A glycine, the one residue with no side chain, lies on a helix in the binding site of this target, an archaeal HEPN domain-containing protein. The rest of the site mixes a few leucines with many polar and charged residues.

Target sequence: MVNTRAVTPSLHQNYLQKAQECFASAQDAFAKNHWNSCVINAVYSGISAEYALTVFHLSQRCIGERHNEVLQLIRQIKVLPGMDLNKKIQQLSSLLGLKNQAEYEEKLITSNEADLALKHAERFLDWAKELTR

The starting design is a helical minibinder of 90 residues: MTDKEIKESLVELAKLARKGDQEKGLKIKDELLAEMIKEDDEDMINLIFFLANALTNYEEAKESADILKDMLKDADLDEDIREKILDEFR

Predicted complex (target, then binder):
């Protein structure tokens, strides 16, 4: 069961803008070797891009950022190619999996984790832009 | 690491996630990631992140078992290893 709120589909553009801004911040943080900040921004880029997809296609978004709800709602978009969707869900799941380490846990994000997060966020955002044209 | 050691470590990570043993689990995560980044194995990297996230989000990970099934299918793993990992989330 996924808790959602209705959003006018044209407002997906605002979520794309937020996703792009977060992604740009992640790139800047990566260039400065700020690995933790890079991942935090990459994760929020991915979440905002998912909101753009579900607002555009389903006129709704998740109320929170609970990983299972975010991943389950995007699966309801029937027009998305099945093979691409599964891979993109895996990329988004991977990105969300770093959120706790980046925000709460005492262990620092490594440069490898930041690089992977940035790569996955970019791929997901590009895909979301393509599918919200 | 050898292929055998990688597969055994993935199963152990799944077991540690079920137990909630973050200290041991994160150590195995770091070892696996270092190896899979060298090989540029995106499918294995995604699986490792899922299992590592389950160290602190196990009940949510169980709700996403269908995603885990897809990750295991895409990763280059023997069927018995896939079943051992999946069993920890049933």
């Amino acid at each position: 069961m996924v808790n959602t709120r209705a959003v006018t589909p044209s407002l997906h553009q605002n979520y794309l803008q937020k996703a792009q801004e977060c992604f740009a911040s992640a790139q800047d943080a990566f260039a400065k070797n700020h690995w933790n900040s890079c991942v935090i921004n990459a994760v929020y880029s991915g979440i905002s891009a998912e909101y753009a997809l579900t607002v555009f296609h389903l006129s709704q978004r998740c109320i929170g950022e609970r990983h299972n709800e975010v991943l389950q709602l995007i699966r309801q978009i029937k027009v998305l190619p099945g093979m691409d969707l599964n891979k993109k869900i895996q990329q988004l799941s991977s990105l969300l999996g770093l959120k706790n380490q980046a925000e709460y846990e005492e262990k620092l994000i490594t440069s490898n984790e930041a690089d992977l997060a940035l790569k996955h966020a970019e791929r997901f955002l590009d895909w979301a832009k393509e599918l919200t044209r | 690491m050898t292929d055998k050691e990688i597969k055994e470590s993935l199963v152990e990570l799944a077991k540690l996630a079920r137990k909630g043993d973050q200290e041991k689990g994160l150590k195995i995560k770091d070892e696996l990631l270092a190896e899979m980044i060298k090989e540029d194995d995106e499918d294995m990297i995604n699986l490792i992140f899922f299992l590592a996230n389950a160290l602190t989000n196990y009940e949510e990970a169980k709700e996403s078992a269908d995603i885990l099934k897809d990750m295991l299918k895409d990763a280059d793993l023997d069927e018995d290893i896939r079943e051992k990992i999946l069993d920890e989330f049933r």

All structures and outcomes here are computed predictions, not measurements. At the start, binder helix 2 lies by the target's Lys107 and Glu113, helix 3 covers Gly97, Leu98 and Leu116, helix 4 meets Arg66 to Asn68, and helix 5 faces Leu71, Arg75 and Gln90. Each mutant is made from and compared with the reference, the best design so far.

The first mutant carries D30L and F49K, and predicted binding worsens sharply. In the reference, binder Asp30 on helix 2 forms a salt bridge with target Lys107, while Phe49 on helix 3 rests against target Ser94, Leu98 and Leu116. The mutant cannot be placed reliably on the target. Losing a charge pair and putting lysine against leucines could both hurt, but their effects are not separable here.

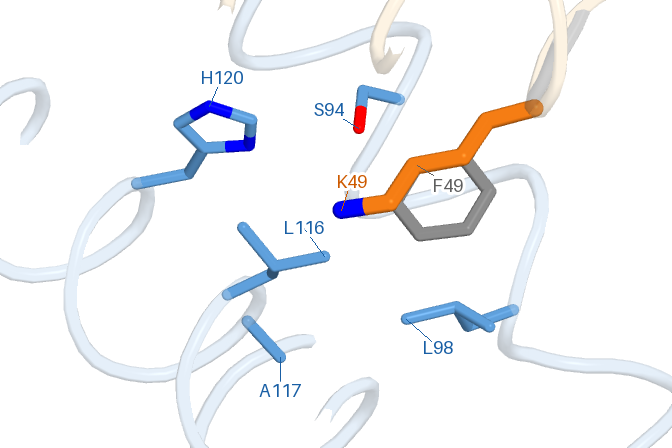
F49K laid onto the reference pose near target Ser94, Leu98 and Leu116, with the old side chain gray, the new one orange and target residues blue. These views use one predicted model apiece and draw its polar contacts as dashes; only those that persist from model to model count as bonds in the text.

With D30S alone in place, the binder is predicted to hold the target more loosely, and its position is uncertain. Serine removes a like-charge approach to target Glu113, but also gives up the charge that pairs with Lys107. That salt bridge appears to be worth more than the repulsion costs.

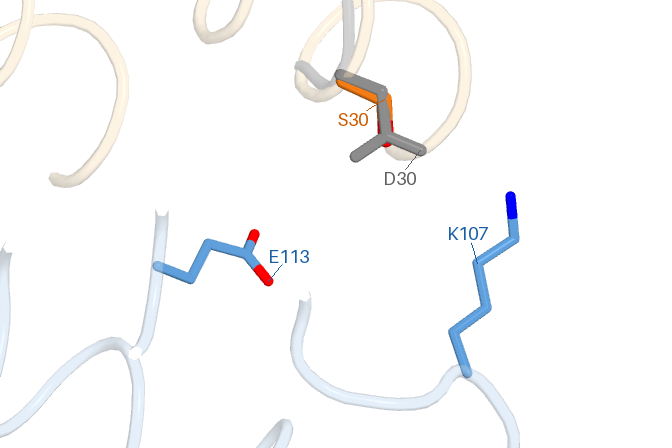
D30S beside target Lys107 and Glu113.

In terms of predicted binding, F49W with E60Q is a step backward from the reference. Binder Glu60, on helix 4, normally hydrogen-bonds to the backbone of target His67 and Asn68. Glutamine removes its charge, and tryptophan needs more room than Phe49. With no trustworthy model of this complex, either could be responsible.

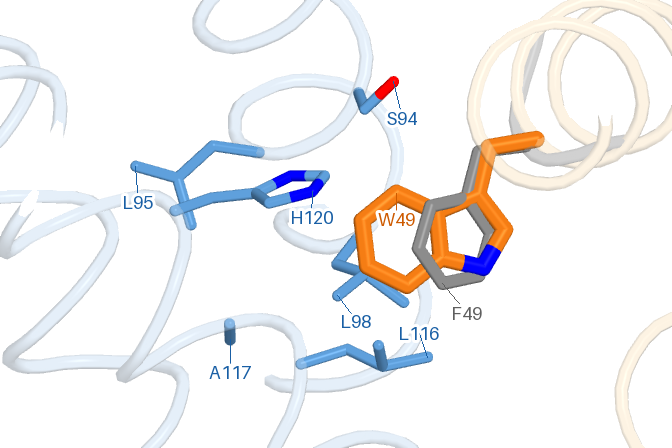
F49W among target Ser94, Leu98, Leu116 and His120.

For L26M with E60D, modelled binding holds about level. On helix 2, binder Leu26 lies against target Lys107, whereas methionine only grazes it and Tyr104. The shorter Asp60 trades the backbone hydrogen bonds for a salt bridge with target Arg66. Gains and losses may cancel, and the starting design remains the reference.

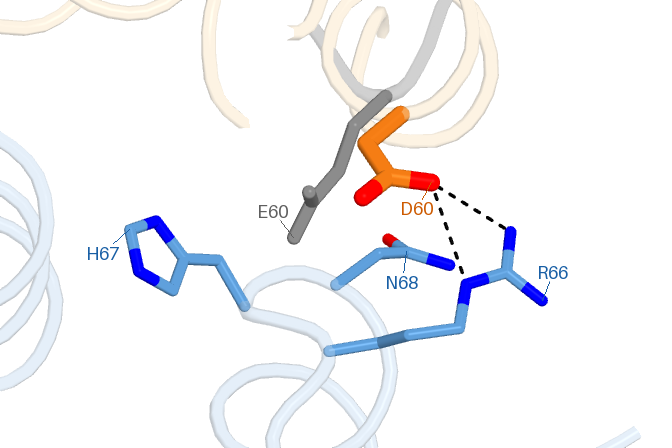
E60D beside target Arg66, His67 and Asn68.

Once L26I, I37T and F49W are introduced, the binder is expected to bind more loosely. The tryptophan still covers target Ser94 and Leu98, but trades Leu116 for Gly97 and Glu113. On helix 2, Ile37 had lain against target Asn112 and Leu116, while threonine merely brushes Asn112, and Ile26 leaves target Lys107. Hydrogen bonds to target Asn68 and Asn100 also go. Thinner coverage of Leu116 is one plausible cause among several.

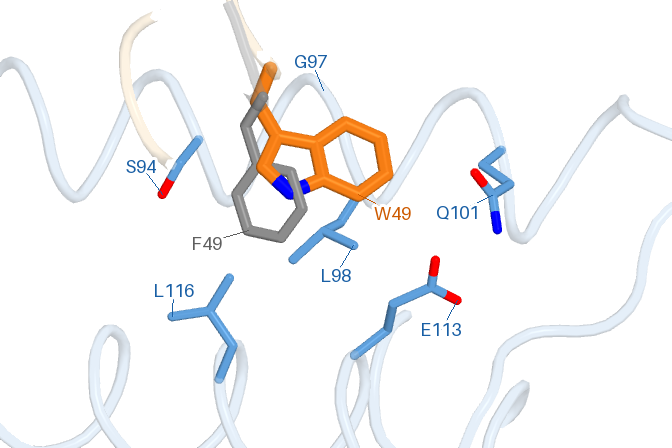
F49W with target Ser94, Gly97, Leu98, Glu113 and Leu116.

As a prediction, D43Y is neither a gain nor a loss. Binder Asp43 on helix 3 pairs with target Lys87. Tyrosine instead leans on Lys87 and Gln90, while the binder's neighboring Glu42 takes over the salt bridge, which may explain the tolerance. The edit is not kept.

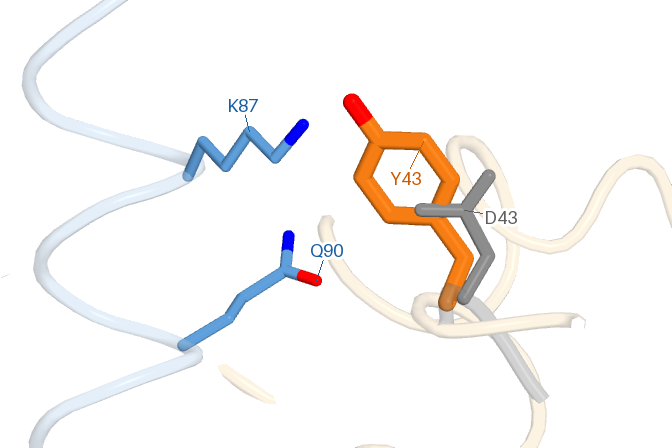
D43Y beside target Lys87 and Gln90.

The next edits are D40E and M71A, and predicted binding improves. Binder residue 40 sits in a loop and has no lasting target contact in either form. On helix 5, Met71 presses against target Gln90, which alanine hardly reaches. Binder Asn46 now hydrogen-bonds to that glutamine, Phe49 reaches target His120 and Asp70 pairs with target Arg75, although hydrogen bonds to target Gln91 and Asn100 are lost. Less bulk may let the helices settle better. Both edits enter the reference.

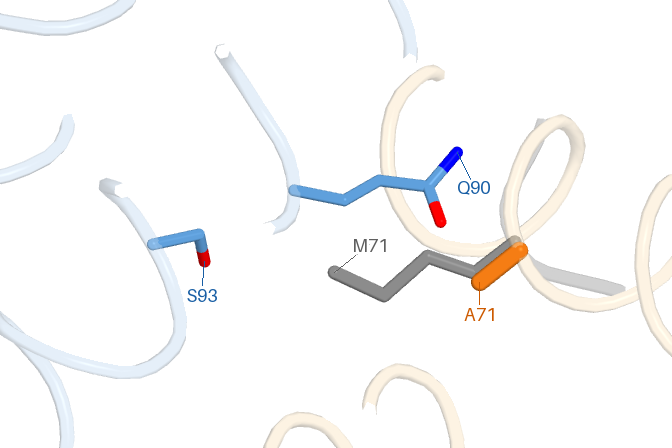
M71A beside target Gln90 and Ser93.

With L26N added, the binder is predicted to bind more tightly. Asparagine lies against target Lys107 much as leucine did, so the contacts do not explain the gain. A polar amide may simply be a better neighbor for a charged side chain. This mutant becomes the reference.

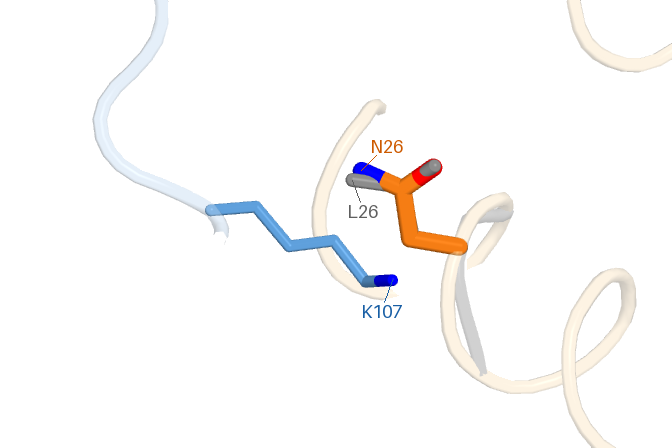
L26N beside target Lys107.

In computed binding, A71L is a step backward. Leucine restores close contact with target Gln90, but binder Ile67 comes away from target Ile89, and a new hydrogen bond from binder Asp74 to target Asn86 does not make up the difference. This single edit supports the inference that position 71 is best kept small.

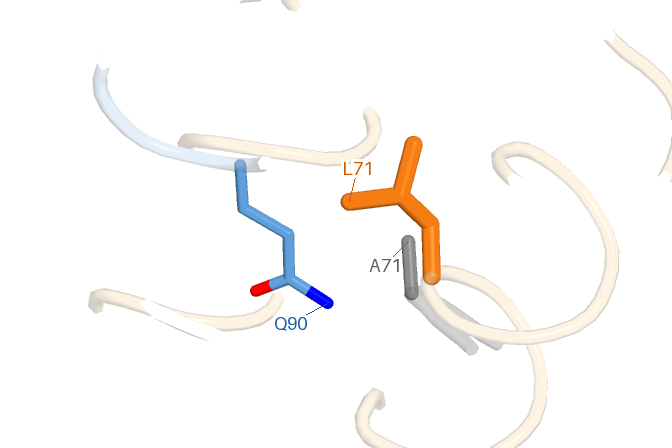
A71L beside target Gln90.

When the edits are I45G and I67F, predicted binding worsens greatly. Binder Ile45 on helix 3 covers target Leu116, and glycine both loses that contact and tends to destabilize helices. On helix 5, Phe67 keeps the isoleucine's contacts with target Leu71 and Ile89 and adds Arg75. The glycine is the more obvious suspect, though the larger ring may contribute.

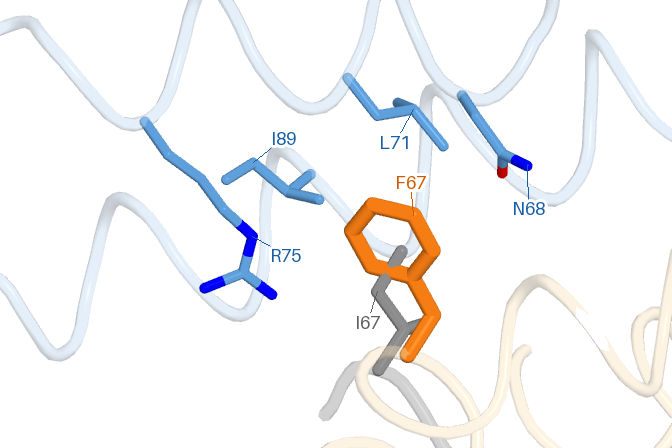
I67F among target Asn68, Leu71, Arg75 and Ile89.

Once T56S is made, the modelled binder holds the target about as before. Binder Thr56 on helix 3 only skims target Asn100 and Glu105, whereas serine hydrogen-bonds to Glu105. Such a bond competes with water and may yield little net benefit. The reference keeps threonine.

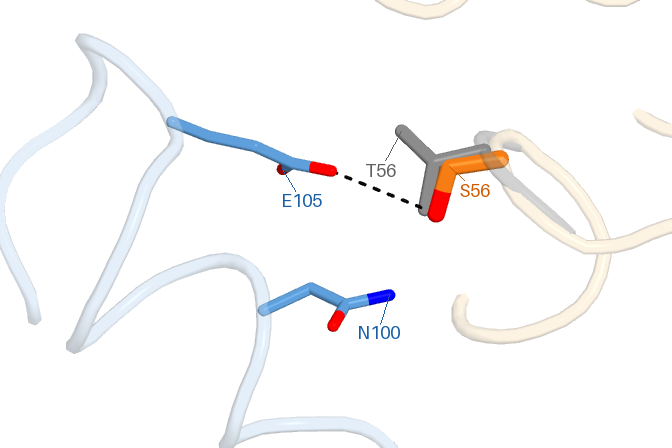
T56S beside target Asn100 and Glu105.

For predicted binding, the combination of N53L, I67M and D70Y is a setback. On helix 3, Leu53 stays over target Gly97 and adds His67, while Met67 adds target Gln90 to Leu71 and Ile89. On helix 5, however, Tyr70 exchanges the salt bridge with target Arg75 for contact with Asn86, and binder Asp66 loses Arg75 too. The extra packing seems a poor trade for those charge pairs.

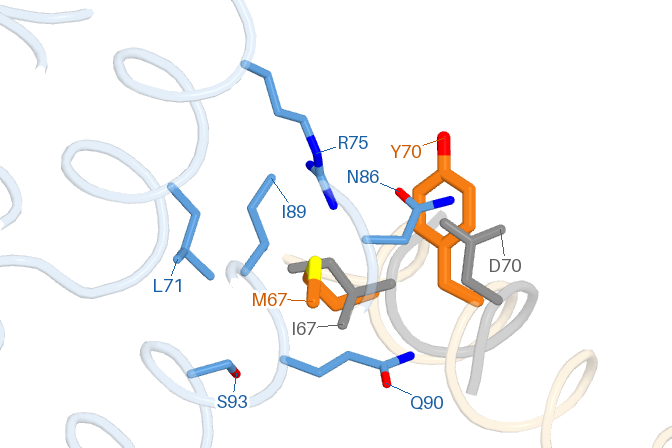
I67M and D70Y near target Leu71, Arg75, Asn86, Ile89 and Gln90.

The mutant with K29E, D70Y and D74F is predicted to bind far worse. In the reference, binder Lys29 on helix 2 bonds to target Gln101 and Glu113, Asp70 pairs with target Arg75, and Asp74 on helix 5 engages target Lys87 and Gln90. No dependable arrangement emerges for the mutant. Each edit removes a complementary charge, and Glu29 would probably repel target Glu113 as well.

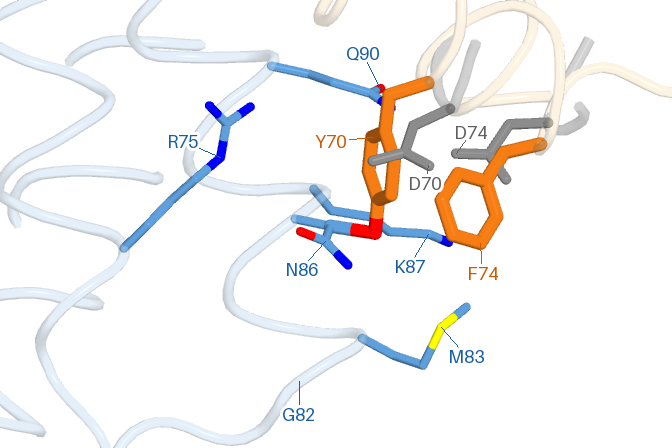
D70Y and D74F near target Arg75, Asn86, Lys87 and Gln90.

With A34L in place, the binder is expected to hold on more loosely. This helix 2 position makes only glancing contact with target Asn112 before and after. Farther away, binder Asn46 and Asp74 lose their hydrogen bonds to target Gln90, which gains a backbone hydrogen bond with binder Ile67. The cost may therefore be indirect, through a shift in how the helices sit.

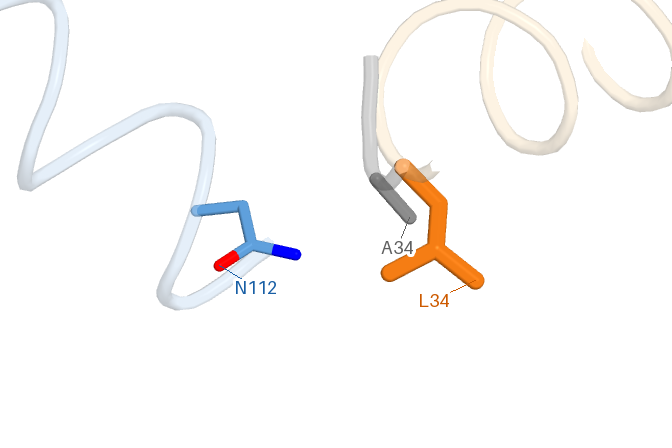
A34L beside target Asn112.

In terms of modelled binding, L33E with I67L and D70S is a large step backward. Binder Leu33 on helix 2 lies at the edge of target Glu113 and Leu116, where a glutamate would meet a like charge and a nonpolar surface. Ser70 cannot form the salt bridge with target Arg75, and Leu67 reshapes the side chain facing target Leu71 and Ile89. The complex is too uncertain to show which matters most.

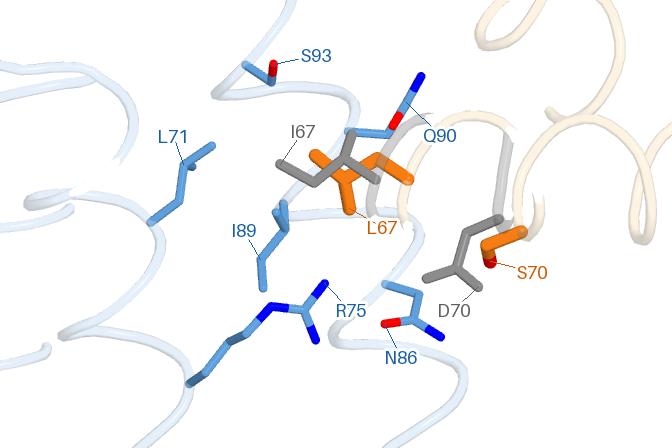
I67L and D70S near target Leu71, Arg75, Asn86 and Ile89.

For Q22K, N53H and I67V together, predicted binding improves. On helix 2, binder Gln22 scarcely reaches target Glu105, whereas lysine lies along it and forms a salt bridge. His53 covers target Gly97 as asparagine did, and the smaller Val67 only lightly touches target Leu71, Ile89 and their neighbors. Binder Thr56 gains a hydrogen bond to target Asn100, and Glu60 trades its bonds to the target backbone for another to His67. The new charge pair is an attractive explanation, but no mutant isolates it. All three edits are kept.

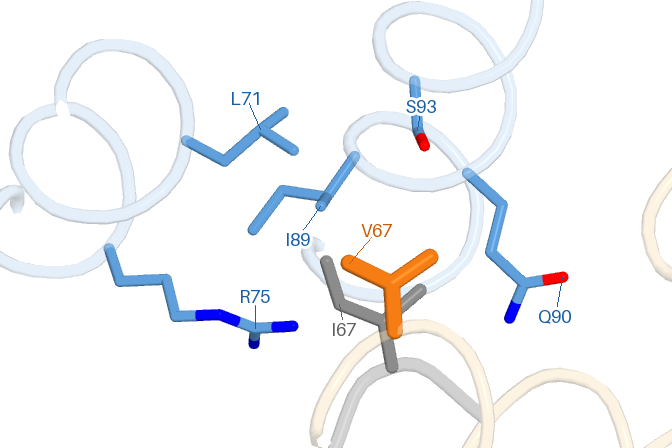
I67V among target Leu71, Arg75, Ile89, Gln90 and Ser93.

This mutant is the best design overall, carrying Q22K, L26N, D40E, N53H, I67V and M71A. Its interface is modelled with confidence, and it is predicted to bind far better than the starting design.

Final sequence: MTDKEIKESLVELAKLARKGDKEKGNKIKDELLAEMIKEEDEDMINLIFFLAHALTNYEEAKESADVLKDALKDADLDEDIREKILDEFR

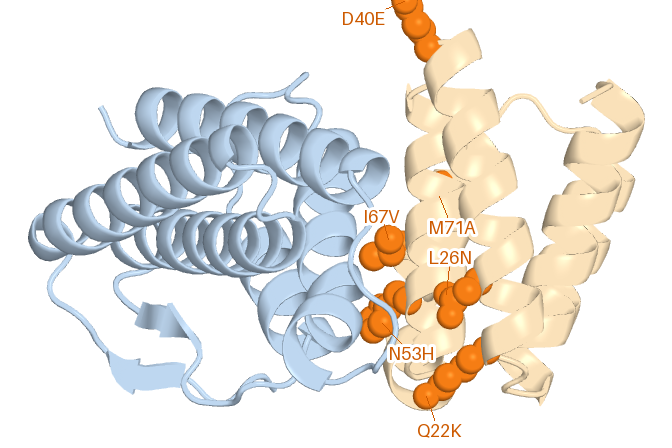
The whole final complex, with the target pale blue, the binder pale orange and side chains that differ from the start as orange spheres.

On this target, the predictions favor a small nonpolar center surrounded by matched charges. Binder Phe49, Ile45 and Ile37 cover target Leu116, with the phenylalanine also reaching Leu98 and His120. Every mutant that alters them fares worse, though always alongside other edits. Around them, the favored design places acids at binder position 30 for target Lys107, at 42 for Arg123, at 63 for Arg66, at 66 and 70 for Arg75, and at 74 for Lys87. Binder lysines at 22 and 29 answer target Glu105 and Glu113. Of these charges, only Asp30 is supported by a single edit, while the acid at 43 can give way to tyrosine.

The predictions also favor asparagine over leucine at binder position 26, and alanine over leucine at 34 and 71, with Asn46 and Asp74 hydrogen-bonding to target Gln90. They argue against putting charge or glycine into the nonpolar center, replacing the helix 5 acids with aromatic rings, and adding bulk merely to touch more of the target.